Antibody edits against a Bacillus transcriptional regulator

How do you grip a small protein whose surface mixes positive charge, negative charge and oily side chains within a short span? Covering the oily parts can mean taking water away from a charge next door, and attracting one charge can mean repelling another. That is the problem posed by our target, a transcriptional regulator from the Bacillus subtilis group.

Target: MSKKTFKIKVKKEVFLRYIGERNLSLNQLSDQLGVAPSTTCRILKRDIDPGALFIAHAISTLNMPFEELFYIESLSN

Starting antibody Fv: VH: QVQLVESGGGLVQPGGSLRLSCAASGFTFSSYDMSWVRQAPGKGLEWVSAIDPGSSNTYYADSVKGRFTISRDNSKNTLYLQMNSLRAEDTAVYYCAREILDPNALWIFDVWGQGTLVTVSS VL: QSALTQPASVSGSPGQSITISCTGTSSFIINSDFLSWYQQHPGKAPKLMIYGASNRPSGVSNRFSGSKSGNTASLTISGLQAGDEADYYCSSLGNSGLTIVFGTGTKVEIK

Here is the predicted structure of the unmutated complex.
Amino acid sequence: MSKKTFKIKVKKEVFLRYIGERNLSLNQLSDQLGVAPSTTCRILKRDIDPGALFIAHAISTLNMPFEELFYIESLSN
Amino acid sequence: QVQLVESGGGLVQPGGSLRLSCAASGFTFSSYDMSWVRQAPGKGLEWVSAIDPGSSNTYYADSVKGRFTISRDNSKNTLYLQMNSLRAEDTAVYYCAREILDPNALWIFDVWGQGTLVTVSS
Amino acid sequence: QSALTQPASVSGSPGQSITISCTGTSSFIINSDFLSWYQQHPGKAPKLMIYGASNRPSGVSNRFSGSKSGNTASLTISGLQAGDEADYYCSSLGNSGLTIVFGTGTKVEIK
């Protein structure tokens, strides 16, 4: 039986669509989410897993459920 | 010196397959998003496909979705494009492009290769 | 289908300034963070000239400047020189967020 690791991943296309439809800058999205400007870019650009703060703020601020913005990835060894 | 060199272009019949390679040097390849952009003879630029540094996400133009597969091997500093079910309209110079590493910008290409010609003709 | 429209050509005399426009359709909104401009000489690869609407990469002459007003982006070339004869393309993220779109291209001619 392989070891399982679970990570929360961002549905990039949902966030990119949100930005495009509303003509937002990355800084404006960061302001809406209440996070530092670089945090949003790192998560969307650098394949960095979101932290709990980013997740909570995204769900609450965008008024979208977890499963619309994020997914759980299962990693096996 | 930062460099991208494409290879693998050539003449192929409709319905055929071809695999393009892009060799990267002079930078940390594994840190960058990469794209393929093509240009039909005498025509404008058309974005084809993109892949993030860890290959977690791949993106395709509608015109190639289901026929082309982008991939990368970070241990070999190489980007690939597998092209299947080729059509006459796929005839173009194919460029490898590196996305700029600006934290406030996405999908903006600061380094380009010189391209490789793919001709799809009977 | 191109959602970014550019004039087919723009011409000017040496030393003058010219402006190339890039306009999104009513269904395509240009976002500065994803906006870029490329120069391409015949038979050569494209070169990034401006990104993020107005940022200039290292090594690009300050004769090149960019701006955006509403849904129209502009590239301005001042002090026009023979070496500026090339095709110019704007680019932006598609409204779906999953694709990248290049403009129709503009040929700059020195007359």

Numbering is sequential along each chain. Binder residues carry VH or VL, and all others belong to the target. Every structure and every effect on binding here is computed, reflecting how a structure prediction model judges the interface, and none is measured.

At the start, CDR-H3 gathers around Lys45: VH Glu99 forms a salt bridge, VH Ala105 a backbone hydrogen bond, and VH Leu106 packs alongside. The light chain covers Leu16, Ile19 and Leu26. Each candidate is built from, and compared with, the best so far, which we call the working design.

1. We begin with VH P103F + VL G97F. VH Pro103 grazes Cys41, and VL Gly97 grazes Leu16. Predicted binding is weaker, and we keep the starting design. The model cannot place this candidate with confidence, so any explanation is tentative, but two aromatic rings may need more room than these loops offer.

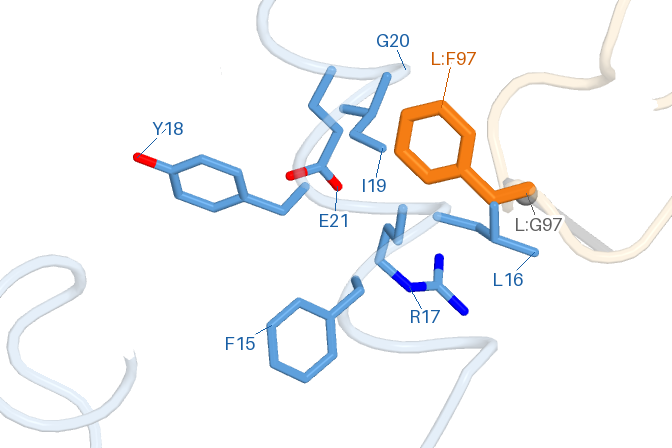
VL G97F, overlaid on the earlier pose near Leu16 and Arg17, with the old side chain gray, the new one orange and target residues blue. Only one of the repeated predictions is pictured each time, with dashes for its possible hydrogen bonds; some don't hold up in repeat predictions, and the text doesn't count them.

2. Next comes VH P103Y + VH L106D + VL I30N. Besides the proline near Cys41, this replaces the leucine lying against Lys45 and an isoleucine with no steady contact. The predicted effect is negative, and the edits are dropped. No reliable pose emerges. Aspartate might seem a natural partner for lysine, but it may be a poor substitute for leucine against that side chain's hydrocarbon stem.

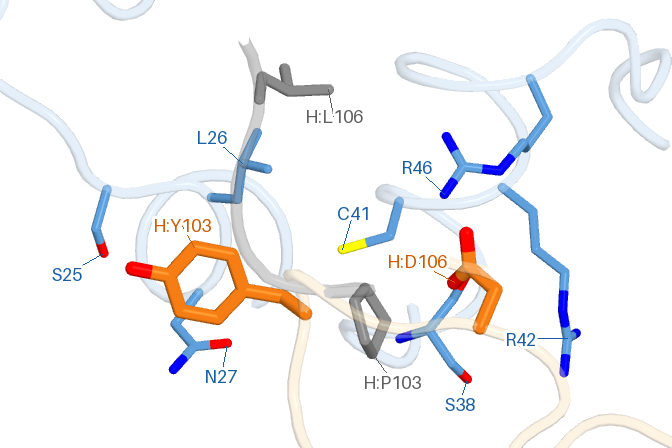
VH P103Y + VH L106D, with Leu26, Asn27, Cys41 and Arg42.

3. Consider VH N104K + VL G97E. The asparagine lightly touches Leu26, Asn27 and Cys41, while the glycine sits at the edge of Leu16. By the model, this candidate is less likely to bind, so we set it aside. Its placement is uncertain. Both replacements for VL Gly97 have accompanied losses, which could mean the loop needs glycine's small size or flexibility, though neither was tested alone.

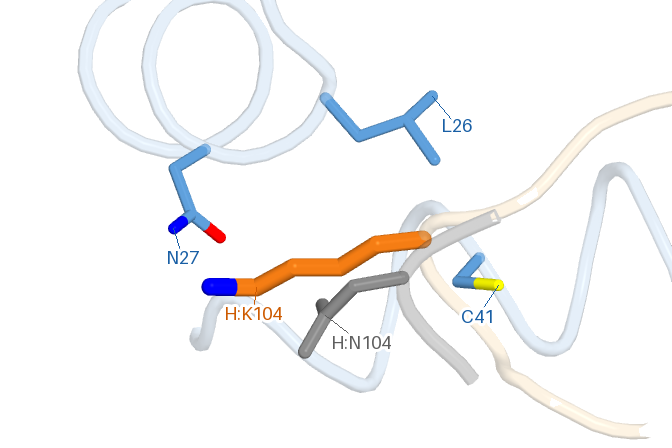
VH N104K, overlaid on the earlier pose beside Leu26, Asn27 and Cys41.

4. VH S31I + VH L101I changes two residues that have no steady contact with the target. Predicted binding is about the same, and the working design stays. That fits positions peripheral to the interface, although the candidate's own pose is too uncertain to confirm it.

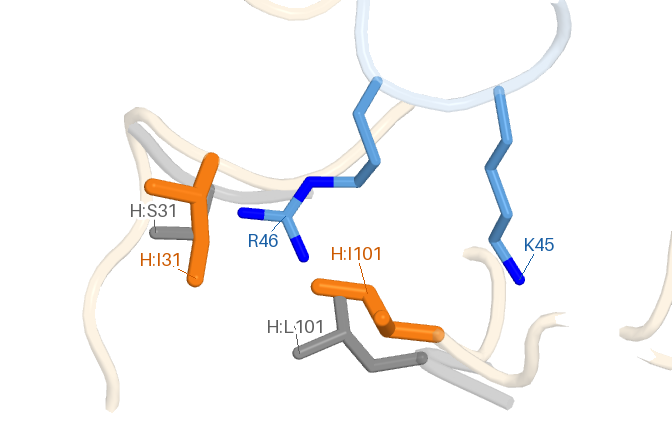
VH S31I + VH L101I, overlaid on the earlier pose with Lys45 and Arg46.

5. Now take VL N31G + VL D33L, in CDR-L1. The asparagine hydrogen-bonds to the backbone of Leu24. The aspartate rests against Ser25 and Leu26 and hydrogen-bonds to the latter's backbone. We get a predicted gain, and this becomes the working design. VL Gly31 only brushes Gly20 and Asn23, while VL Leu33 packs against Ile19 and Leu26. Plausibly, putting hydrocarbon in place of a charge on this oily patch outweighs the lost hydrogen bonds, though the two edits share the credit.

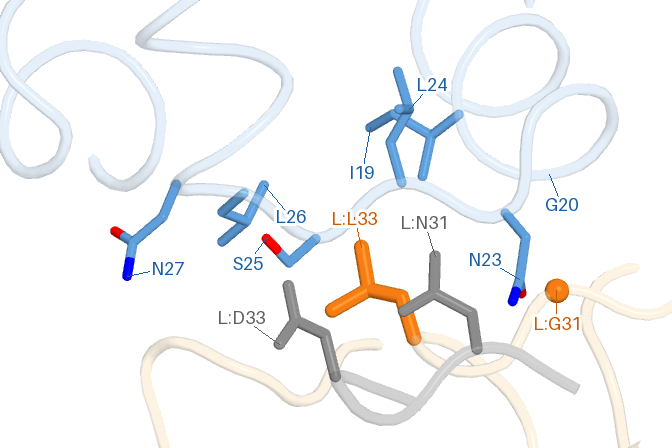
VL N31G + VL D33L, with Ile19, Asn23, Leu24 and Leu26.

6. VL G31S + VL L33G revisits those positions, replacing the glycine near Gly20 and Asn23 and the leucine on Ile19 and Leu26. Predicted binding weakens, and we keep the previous pair. There is no trustworthy pose to inspect, but glycine has no side chain to cover the patch, which is a likely cost.

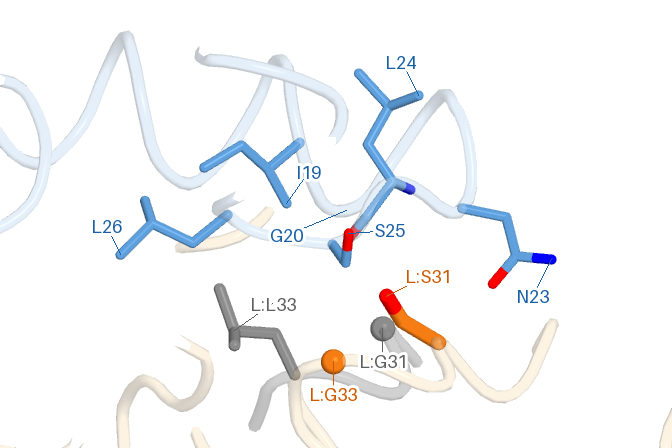
VL G31S + VL L33G, with Ile19, Gly20, Asn23 and Leu26.

7. With VL L33Q + VL F34I, we change that same leucine and its neighbor, a phenylalanine packed against Leu16 and Ile19. The predicted loss is large, and neither edit is kept. The model finds no convincing arrangement. Glutamine brings a polar tip and isoleucine lacks the ring's broad face, so together they probably cover the hydrophobic patch poorly.

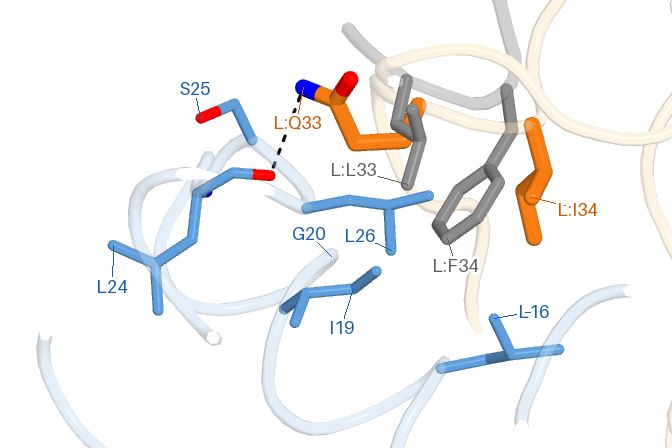
VL L33Q + VL F34I, with Leu16, Ile19 and Leu26.

8. Our next candidate is VH E99W + VL I30N. In the working design, the glutamate only just reaches Lys45, and the isoleucine skims Gly20 and Asn23. The predicted effect is negative, so we discard both. The pose is unresolved. Tryptophan removes a countercharge near the lysine and adds considerable bulk, but VL I30N also appeared in an earlier loss and may contribute.

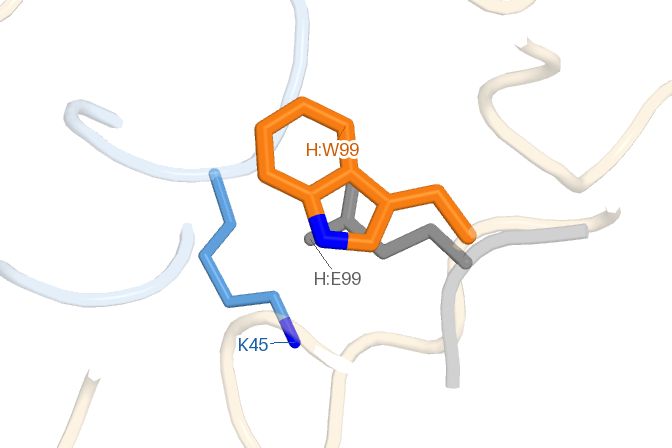
VH E99W, overlaid on the earlier pose beside Lys45.

9. Then we have VL S32L + VL F34L. The serine hydrogen-bonds to Asn23, including through the backbone, and the phenylalanine lies on Leu16 and Ile19. Predicted binding is much weaker, and the working design is unchanged. No dependable pose is available, but leucine cannot make serine's side-chain hydrogen bond. Both candidates lacking VL Phe34 also fall sharply, suggesting that a smaller hydrophobic side chain cannot stand in for the ring.

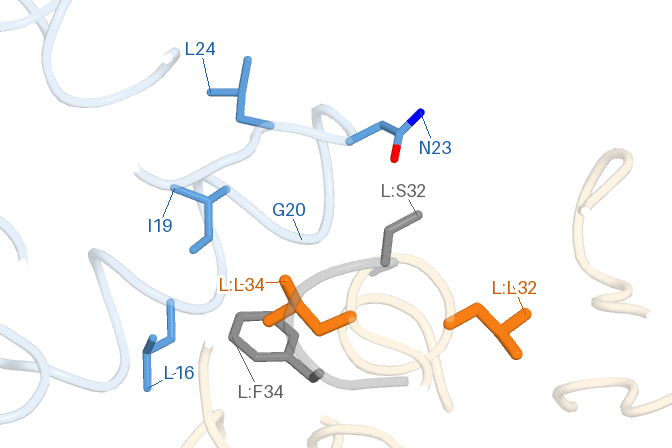
VL S32L + VL F34L, with Leu16, Ile19 and Asn23.

10. VL S32N + VL S96Y replaces the same partner of Asn23, along with a serine that lightly touches Glu13 and Arg17. This candidate is more likely to bind, by the model, and becomes the working design. Yet VL Asn32 only grazes Asn23, and VL Tyr96 holds no steady contact. These contacts do not explain the gain.

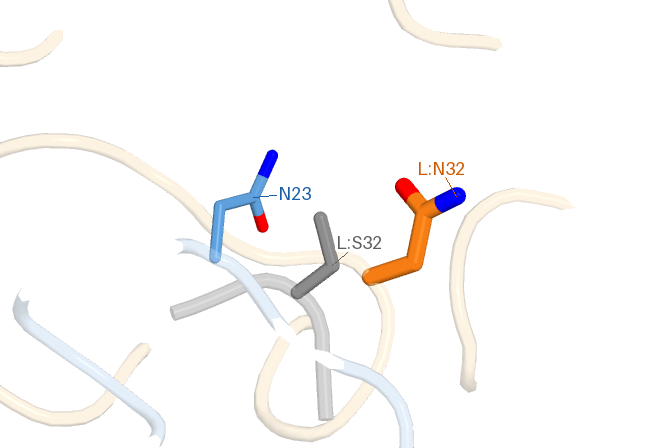
VL S32N beside Asn23.

11. We turn to CDR-H2 with VH S55R + VH Y59Q. The serine is just within reach of Asp47, and the tyrosine of Lys12 and Glu13. The result is a predicted loss, and the edits are left behind. Neither new residue keeps a steady contact, and the pose shifts. VH Asp33 and VH Asp52 lose their salt bridges to Lys12; the former now pairs with Lys45 and Arg46, and the latter rests on Arg46. Apparently the new pairings do not make up for the old, even with VH Asp52 clear of the like-charged Asp47.

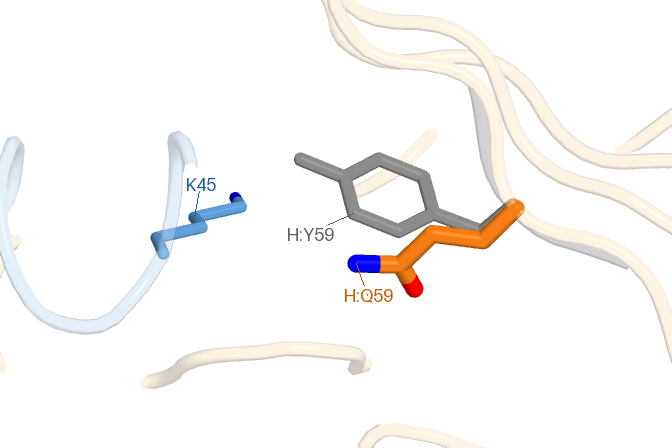
VH Y59Q with Lys45, the earlier binder overlaid on the new pose.

12. VH S55D + VH P103G alters that serine near Asp47 and the proline that now brushes Leu26, Cys41 and Lys45. Predicted binding is far weaker, so we keep neither. Without a secure pose, we can only suggest that the aspartate repels Asp47, that glycine loosens CDR-H3, or both.

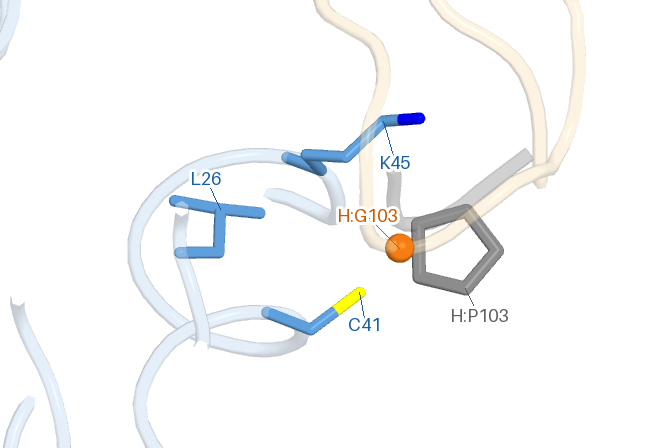
VH P103G, with Leu26, Cys41 and Lys45.

13. Here is VH N57R + VL I29R + VL Y96S, which includes a return to the original VL Ser96. The asparagine hydrogen-bonds to the backbone of Val10, while the isoleucine and tyrosine have no steady contacts. The predicted effect is positive, and all three edits enter the working design. VH Arg57 keeps the Val10 bond and adds a salt bridge to Asp47. VL Arg29 skims Gly20 and Glu21, VL Ser96 makes a backbone hydrogen bond with Arg17, and VL Asn32 settles against Asn23. There are costs: VH Pro53 leaves Arg46, VH Gly54 and VH Ser56 lose hydrogen bonds to Asp47, and VH Asp33 approaches that like charge. The new salt bridge may help offset these, though its contribution is not isolated.

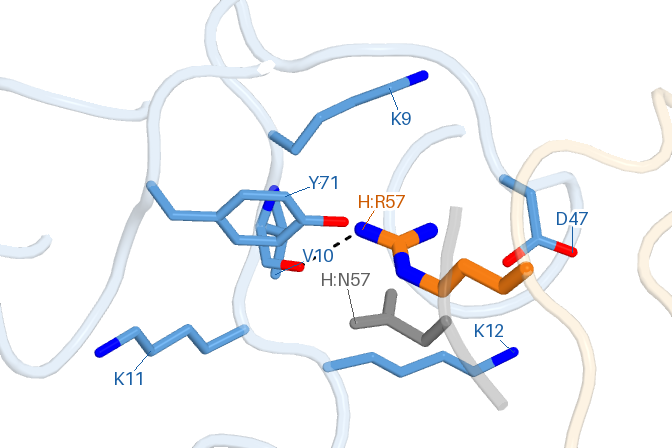
VH N57R, with Val10, Lys12 and Asp47.

14. We move to VH S56R + VH L106V. The serine grazes Lys9, and the leucine packs against Lys45. A large predicted loss follows, and the working design stands. The model cannot settle on a pose. Arginine may be unwelcome beside Lys9 and VH Arg57, and valine, like the aspartate tried earlier, may be too short to reproduce leucine's packing.

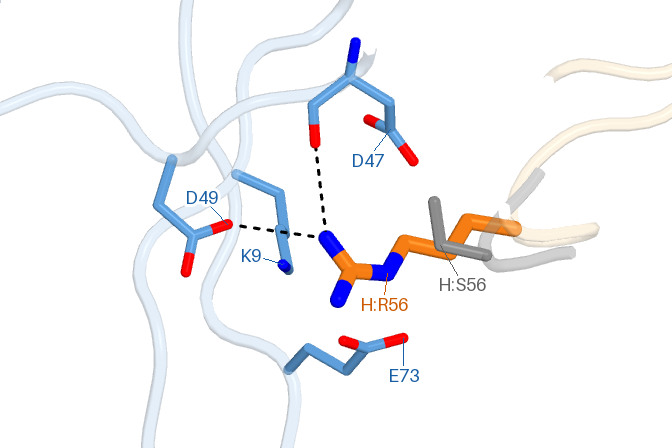
VH S56R, with Lys9, Asp47, Asp49 and Glu73.

15. Now consider VH P103K + VH W107F. The proline lightly contacts Leu26, Cys41 and Lys45, and the tryptophan lightly contacts Lys12 and Leu16. Predicted binding is stronger, and both edits are adopted. VH Phe107 packs against Leu16, and VH Tyr59 gains a hydrogen bond to Lys12. VH Lys103 merely brushes the proline's old neighbors and Asn27. The smaller ring may fit Leu16 better, while the contacts show no clear benefit from the lysine, but we cannot separate the two effects.

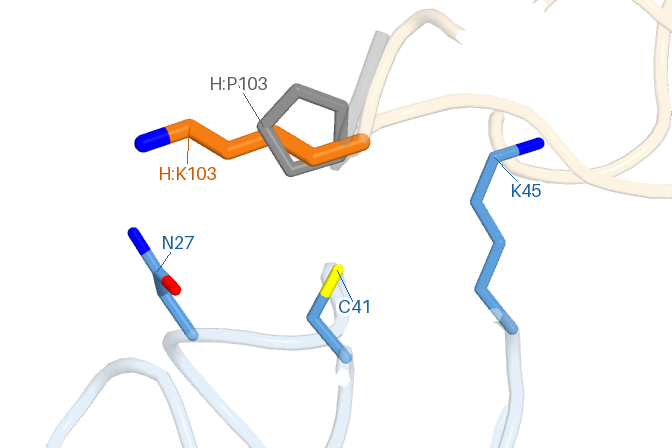
VH P103K, with Asn27, Cys41 and Lys45.

Candidate 15 is the best overall, carrying VH N57R + P103K + W107F and VL I29R + N31G + S32N + D33L. Its predicted binding is far stronger than the starting design's, although the modelled interface is only moderately confident.

Final design: VH: QVQLVESGGGLVQPGGSLRLSCAASGFTFSSYDMSWVRQAPGKGLEWVSAIDPGSSRTYYADSVKGRFTISRDNSKNTLYLQMNSLRAEDTAVYYCAREILDKNALFIFDVWGQGTLVTVSS VL: QSALTQPASVSGSPGQSITISCTGTSSFRIGNLFLSWYQQHPGKAPKLMIYGASNRPSGVSNRFSGSKSGNTASLTISGLQAGDEADYYCSSLGNSGLTIVFGTGTKVEIK

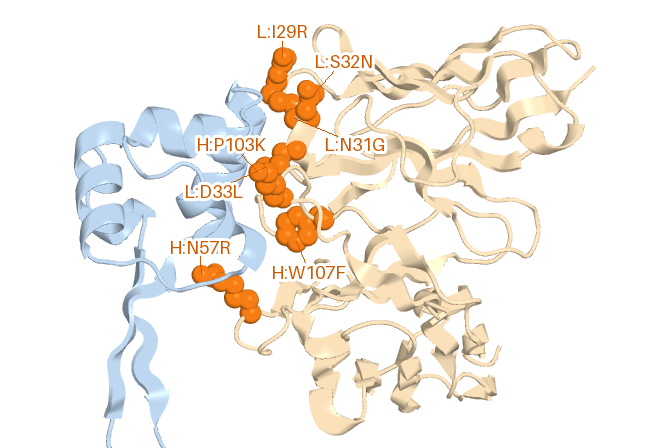
The final complex, with the target pale blue, the binder pale orange and side chains that differ from the start as orange spheres.

So what does this target want? Bearing in mind that edits always came in groups, the predictions favor hydrophobic cover for Leu16, Ile19 and Leu26: leucine at VL 33 and phenylalanine at VL 34 and VH 107, supported by VL Leu93. Around Lys45, they favor an acid at VH 99 and a leucine at VH 106, with backbone hydrogen bonds from VH Ile100, VH Asp102 and VH Ala105.

At the polar edges, they favor arginine at VH 57 to span Val10 and Asp47, tyrosine at VH 59 for Lys12, and compact polar residues at VL 32 and VL 96 for Asn23 and Arg17.

They disfavor polar or missing side chains at VL 33, loss of the VL Phe34 ring, shorter residues at VH 106, and bulk or charge at VL Gly97. Arginine at VH 55 or VH 56 also accompanies predicted losses, so the placement of positive charge seems to matter. And they argue against more acid near Asp47, which already faces VH Asp33 and VH Asp52.